Our target is a protein from Actinomycetes with an IS110-like transposase N-terminal domain, and the sequence here may be just one domain of it. The site takes in parts of two helices and the neighbouring loops, which are rich in glycine and proline.

Here is the target: MFYVGIDVHRKRSQVAVIDQDGQVLANRNVPNGVEPILKVIGGLPPGTPAASGAAYGTSWLVELLEDYGFAPHLVHPSRCKVIASARLKNDKAGAAILGQLLRADLLPEA

And here is the starting binder, a nanobody of 118 residues: QVQLVESGGGLVRPGGSLRLSCAASGSIPRLILMGWYRQAPGKQRELVARITKRGGTFYADSVKGRFTISRDNAKNAVYLQMNSLKPEDTAVYYCNAVQSSRSYVEYWGQGTQVTVSS

Folding the sequences together gives this model.
């Protein structure tokens, strides 16, 4: 069982892959876009849950996730201090916290 | 409900090419993801390639640059062009499709044999 956290920034995305035990299997910074994201997560099973911020300009990511058979979970980072603080700290922390909260069933979804 | 039927397998020499086809029939739901898996004798089934209805692709490292997946959404069909074939590509190749809905249902074909040998 895997969990994905994706933190989308202006030109790039941070993508974390986390296993059922909470181990971070990957945490990659990639260009925004379908193909760069799929290079990281495209081998994961259909139905894999993926958490992302519900931010303006990220509809392409939701479409990608749904089209590839991921289960998208959207959150407003401004409504969760843990997420907001991790994103301010660094990109890897922002992507990882999304995945870890999703794994723990603690993600405050929009 | 939906049935996946593969074709195009066979015997080929190393360096040769094959094109696999898979078509969905029956009561076809909306298929969001189609792909190919393979299983060699004594090995676990492994993902070869996937393609979304909008053309996003994924390839296993072992086939990148040699195999090309493509899809015809109007025909609910998926294709695998296999070039520069190696003996290690010998396997039964299975078509796979994933239904679009609130539940993720996978469908599998019966498989087509690909043999690469001198």
């Amino acid at each position: 069982m895997f969990y994905v956290g994706i933190d989308v920034h202006r030109k790039r995305s941070q993508v974390a892959v986390i296993d059922q035990d909470g181990q971070v299997l990957a945490n990659r910074n990639v260009p925004n876009g379908v193909e760069p994201i799929l290079k990281v997560i495209g081998g994961l099973p259909p139905g894999t849950p993926a958490a992302s911020g519900a931010a303006y300009g990220t509809s392409w990511l939701v479409e990608l996730l749904e089209d590839y058979g991921f289960a998208p979970h959207l959150v407003h980072p401004s409504r969760c201090k843990v997420i907001a603080s991790a994103r301010l700290k660094n990109d890897k922390a922002g992507a990882a916290i999304l995945g870890q909260l999703l794994r723990a069933d603690l993600l405050p979804e929009a | 409900q939906v049935q996946l039927v593969e074709s195009g397998g066979g015997l080929v020499r190393p360096g040769g090419s094959l094109r696999l086809s898979c078509a969905a029939s029956g009561s076809i739901p909306r298929l969001i993801l189609m792909g190919w898996y393979r299983q060699a004798p004594g090995k676990q089934r492994e993902l070869v390639a996937r393609i979304t209805k909008r053309g996003g692709t994924f390839y296993a490292d072992s086939v990148k640059g040699r195999f090309t997946i493509s899809r015809d959404n109007a025909k609910n069909a998926v294709y695998l062009q296999m070039n520069s074939l190696k003996p290690e590509d010998t396997a039964v190749y299975y078509c796979n499709a994933v239904q679009s809905s609130r539940s993720y249902v996978e469908y599998w074909g019966q498989g087509t044999q690909v043999t690469v040998s001198s």

Numbering runs sequentially along each chain, without an antibody scheme. Plausible as they may look, all the structures and binding effects here are computed, and none is measured.

We begin in the binder's CDR2 with F58V. The phenylalanine lies against the target's G42, G43 and Y68. On this prediction, F58V would make binding weaker, so it is dropped. The variant has no reliable placement on the target. Glycines leave backbone exposed, and a flat ring probably covers it better than a short, branched side chain.

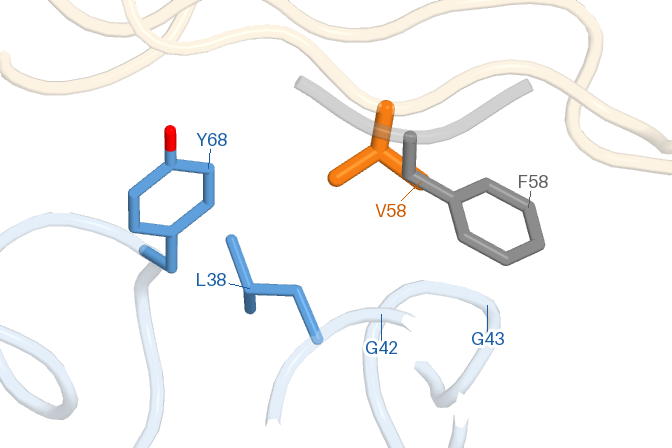
F58V near target L38, G42, G43 and Y68, with the old side chain gray, the new one orange and the target's residues blue. Only one of the repeated predictions is pictured each time, with dashes for its possible hydrogen bonds; the discussion ignores those that don't recur across predictions.

Step two is K53R, at a CDR2 lysine with no consistent target contact. What K53R does, basically, is leave predicted binding as it was, and lysine stays. Arginine keeps the positive charge and finds no steady partner either. The binder's framework residue L47 now touches target G43, without evident benefit.

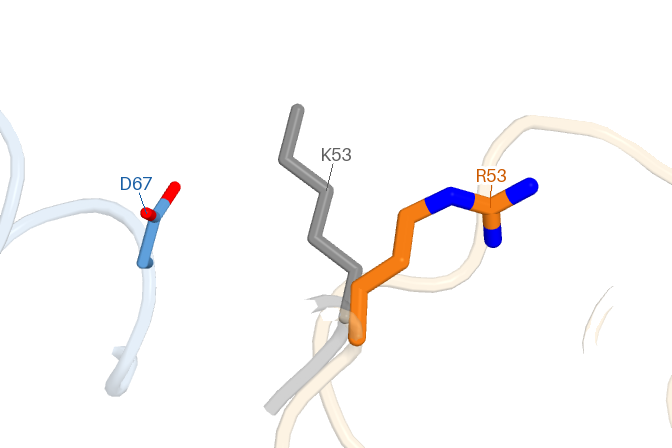
K53R beside target D67.

Step three, F58S, returns to the ring on target G42, G43 and Y68. The F58S variant is expected to show far weaker binding than the best design so far, and is discarded. No dependable binding arrangement emerges. Small, polar serine presumably leaves the surface under the ring uncovered.

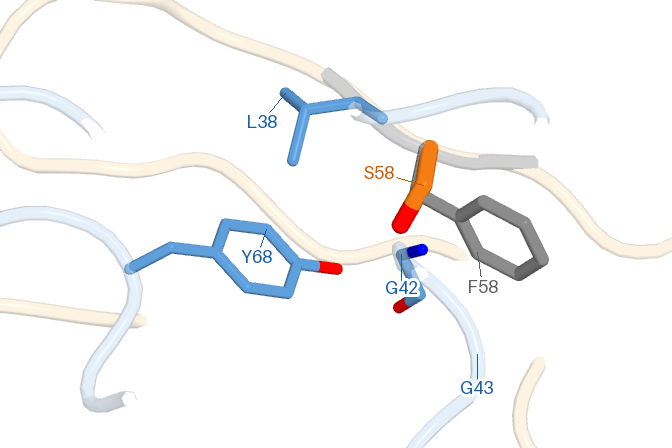
F58S laid onto the earlier design's pose, near target L38, G42, G43 and Y68.

Next is T57S, where the CDR2 threonine only grazes target E35 and L38. Swap in T57S and the binder ends up, by prediction, binding much like the best design so far, so threonine remains. Serine brushes target L38 and Y68, and binder L47 again meets target G43. The lost methyl group seems too peripheral to matter.

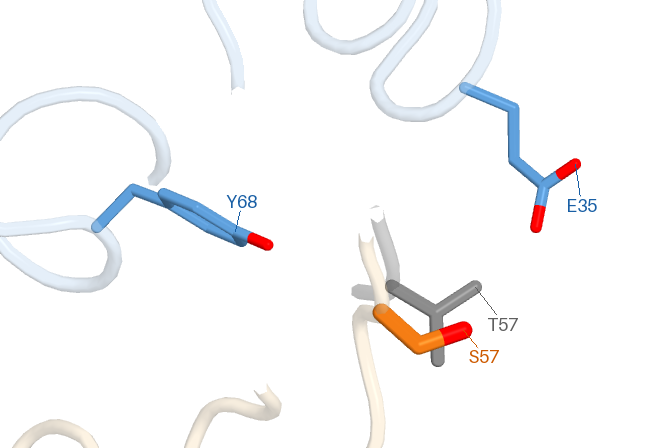
T57S with target E35 and Y68.

Step five is F58I, again replacing the contact with target G42, G43 and Y68. Put simply, F58I is predicted to make this binder stick less tightly, and we keep phenylalanine. Its position on the target becomes uncertain. Isoleucine is thoroughly hydrophobic, which suggests that shape matters here as well as greasiness.

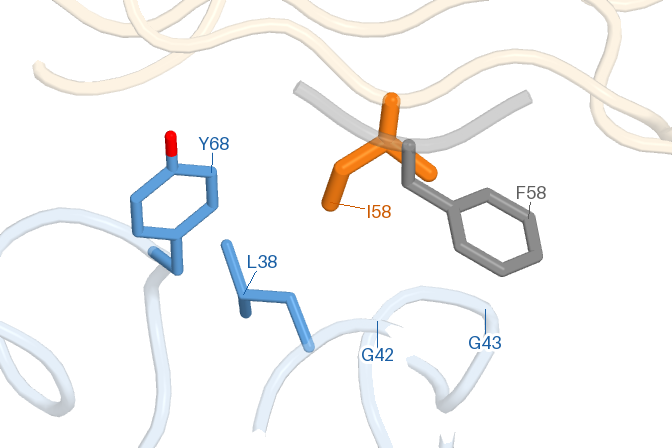
F58I near target L38, G42, G43 and Y68.

Step six, F58W, tries a larger ring against those same three target residues. On this prediction, F58W would make binding essentially no different, and it is not adopted. Tryptophan covers target G42 and G43 but loses Y68, while binder L47 reaches target G43. Taken together, the variants at this position point to a broad aromatic face over the glycines.

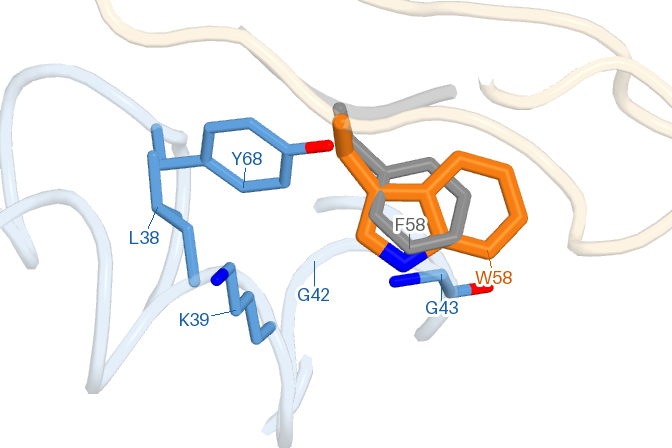
F58W among target L38, K39, G42, G43 and Y68.

Now we move to CDR1 for L33R. The leucine rests on target Y68. What L33R does, basically, is sharply reduce predicted binding, so leucine stays. The complex has no trustworthy geometry. A long, charged side chain is probably a poor replacement in a snug nonpolar contact.

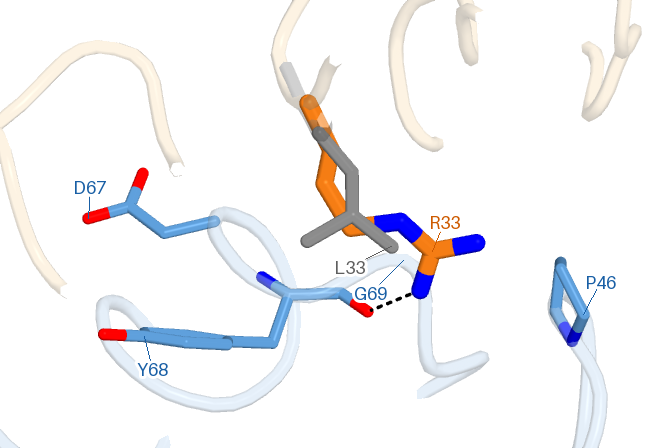
L33R near target P46, D67, Y68 and G69.

Step eight, L33H, replaces that leucine on target Y68 with a small ring. The L33H variant is expected to bind far more weakly than the best design so far, and we set it aside. Again there is no clear placement. Histidine can stack with tyrosine in principle, but may be too polar or rigid for this space.

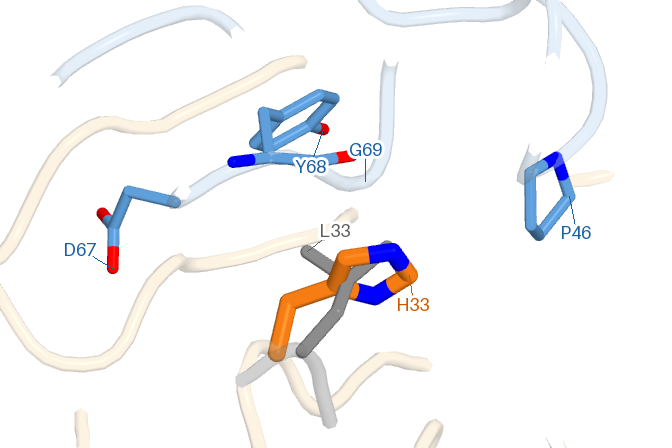
L33H near target P46, D67, Y68 and G69.

Step nine is R50Y, in CDR2. This arginine hydrogen-bonds to the backbone of target G42 and L44, and leans on P46 and Y68. Swap in R50Y and the binder ends up, in the prediction, a much weaker one, so arginine is retained. The variant finds no convincing fit. Arginine can donate hydrogen bonds to several backbone carbonyls at once, which a single hydroxyl is unlikely to match.

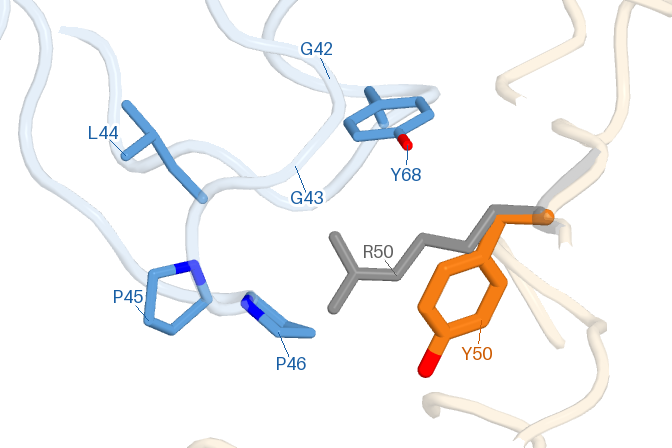
R50Y laid onto the earlier design's pose, with the target's G42 to P46 loop and Y68.

Then comes R50W, at the same arginine bridging the target's loop backbone and Y68. Put simply, R50W is predicted to make this binder stick far less tightly, and it is dropped. No reliable complex results. Tryptophan offers surface, but its bulky ring and lone donor probably cannot reproduce those hydrogen bonds.

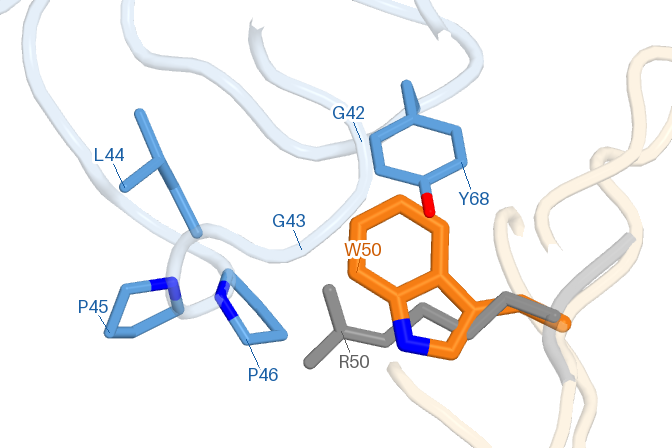
R50W laid onto the earlier design's pose, with the target's G42 to P46 loop and Y68.

Step eleven takes us to CDR3 with Y104V. The tyrosine touches target G47 and G69 and hydrogen-bonds to the backbone of F70. On this prediction, Y104V would make binding stronger, and it becomes the best design so far. Valine gives up the hydrogen bond and settles against target P46, perhaps because a compact hydrophobic group suits the proline ring. Binder L47 also meets target G43, though that contact brought no clear gain earlier.

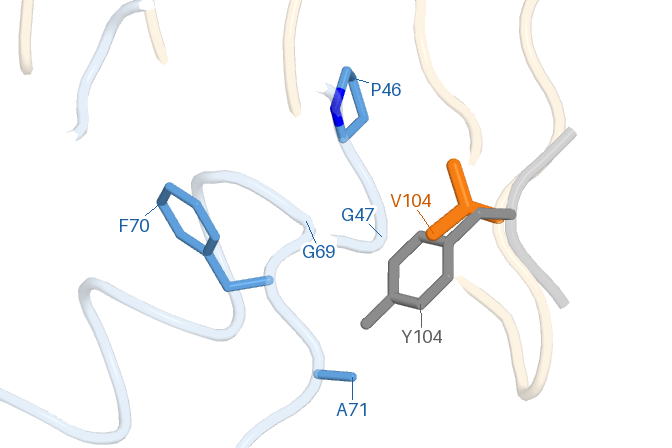
Y104V with target P46, G47, G69, F70 and A71.

On that background we try T52S, where the CDR2 threonine sits against target Y68. What T52S does, basically, is boost predicted binding, so we carry it forward with Y104V. Serine still touches target Y68, and the binder's E106 now reaches target P46. Losing a methyl group may let the surfaces settle together, though the contacts don't establish that.

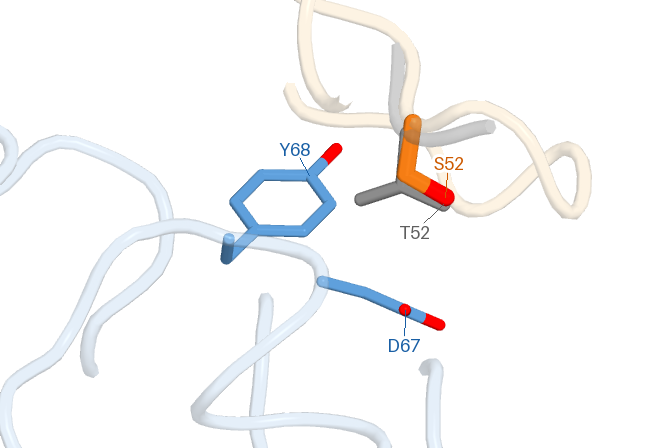
T52S beside target D67 and Y68.

Step thirteen is L33K, revisiting the leucine on target Y68. The L33K variant is expected to show far weaker binding than the best design so far, and leucine remains. Its placement is unresolved. Three polar or charged replacements now tell the same story, suggesting that this contact needs a nonpolar side chain.

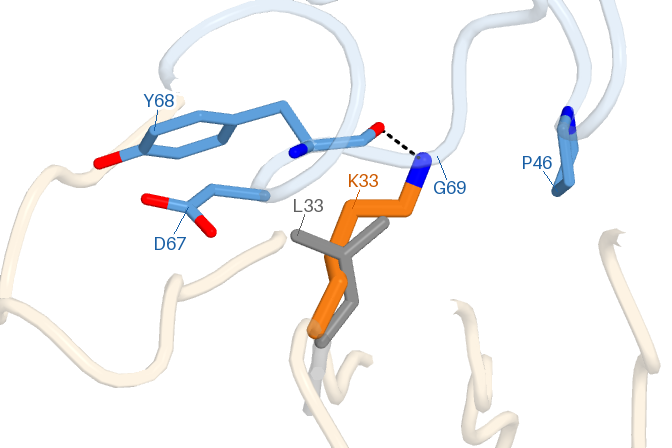
L33K near target P46, D67, Y68 and G69.

Next is R50A. The arginine still bonds to the backbone of target G42 and L44 and touches P46 and Y68, and its own backbone now hydrogen-bonds to Y68. Swap in R50A and the binder ends up predicted to be much weaker, so it goes no further. No credible arrangement appears. Since a small residue fares as poorly as the aromatics, the likely common cause is losing arginine's reach and hydrogen bonds.

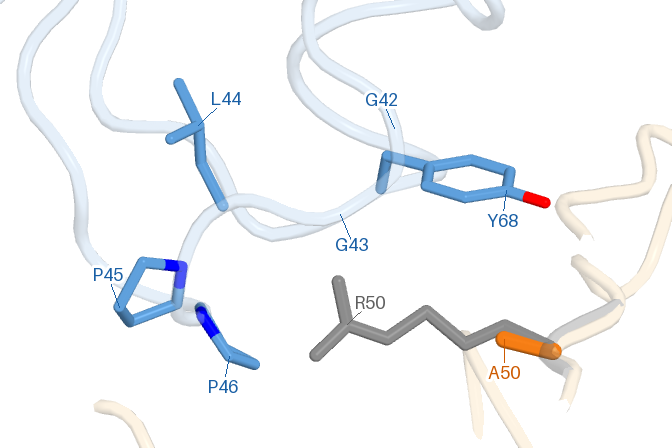
R50A laid onto the earlier design's pose, with the target's G42 to P46 loop and Y68.

Step fifteen is G56D, at a CDR2 glycine whose backbone hydrogen-bonds to target Y68. Put simply, G56D is predicted to make this binder stick more tightly, and it joins the best design so far. Aspartate keeps that bond and adds contact with target V34, while the backbone of binder F58 gains a hydrogen bond to target Y68. With no new salt bridge, the gain may come from added contact and a less flexible loop.

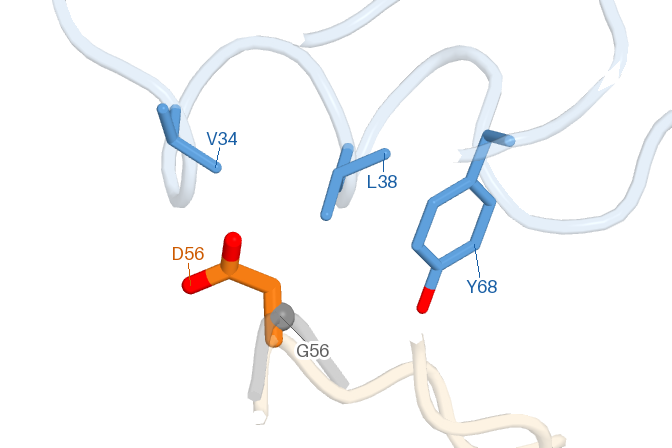
G56D with target V34, L38 and Y68.

Step sixteen is V105I, at a CDR3 valine with no lasting target contact. On this prediction, V105I would make binding about the same, and valine stays. Isoleucine makes no steady contact either, so its extra carbon presumably has nothing on the target to engage.

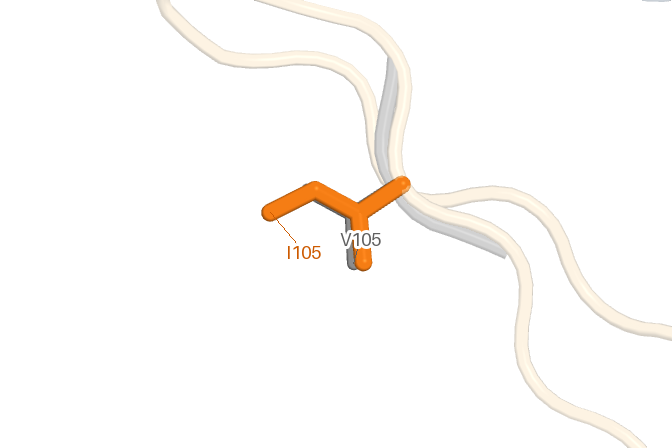
V105I, with no target residue close enough to be drawn.

Step seventeen is I32F, where the CDR1 isoleucine just skims target E66, D67 and G69. What I32F does, basically, is leave predicted binding roughly as it was, and it is not kept. The ring rests on target G69, but binder E106 loses its contact with target P46, so the two changes may cancel.

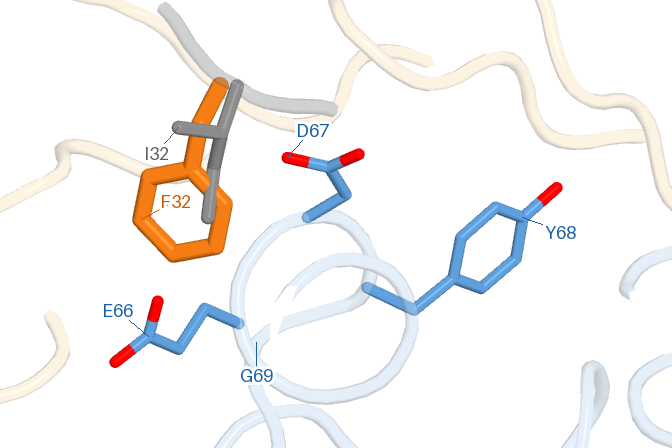
I32F near target E66, D67, Y68 and G69.

That leaves T52S+G56D+Y104V as the overall best, with a confidently modelled interface and far stronger predicted binding than the start.

Here is its sequence: QVQLVESGGGLVRPGGSLRLSCAASGSIPRLILMGWYRQAPGKQRELVARISKRGDTFYADSVKGRFTISRDNAKNAVYLQMNSLKPEDTAVYYCNAVQSSRSVVEYWGQGTQVTVSS

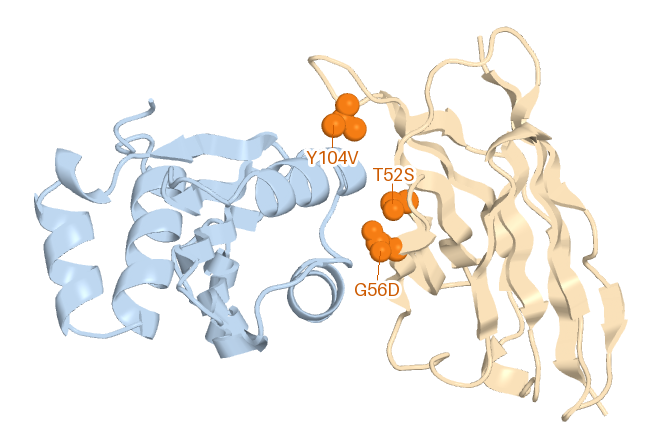
The whole final complex, with the target pale blue, the binder pale orange and the side chains that differ from the start as orange spheres.

So what does this target want? The predictions favor a binder that surrounds target Y68 and grips the loop from G42 to G47. On the binder, that means nonpolar leucine at 33, arginine at 50 to bond with the loop backbone, and a broad aromatic at 58 over the glycines. They also favor small serine at 52 beside target Y68, aspartate at 56 next to target V34, and compact valine at 104 against target P46. In the final model, binder K53 and R54 form salt bridges with target D67, although no step tests removing those charges.

The predictions argue against polar or charged residues at binder position 33, aromatics or alanine at 50, and small or branched side chains at 58. The substitutions tried at 32, 53, 57 and 105 make little predicted difference.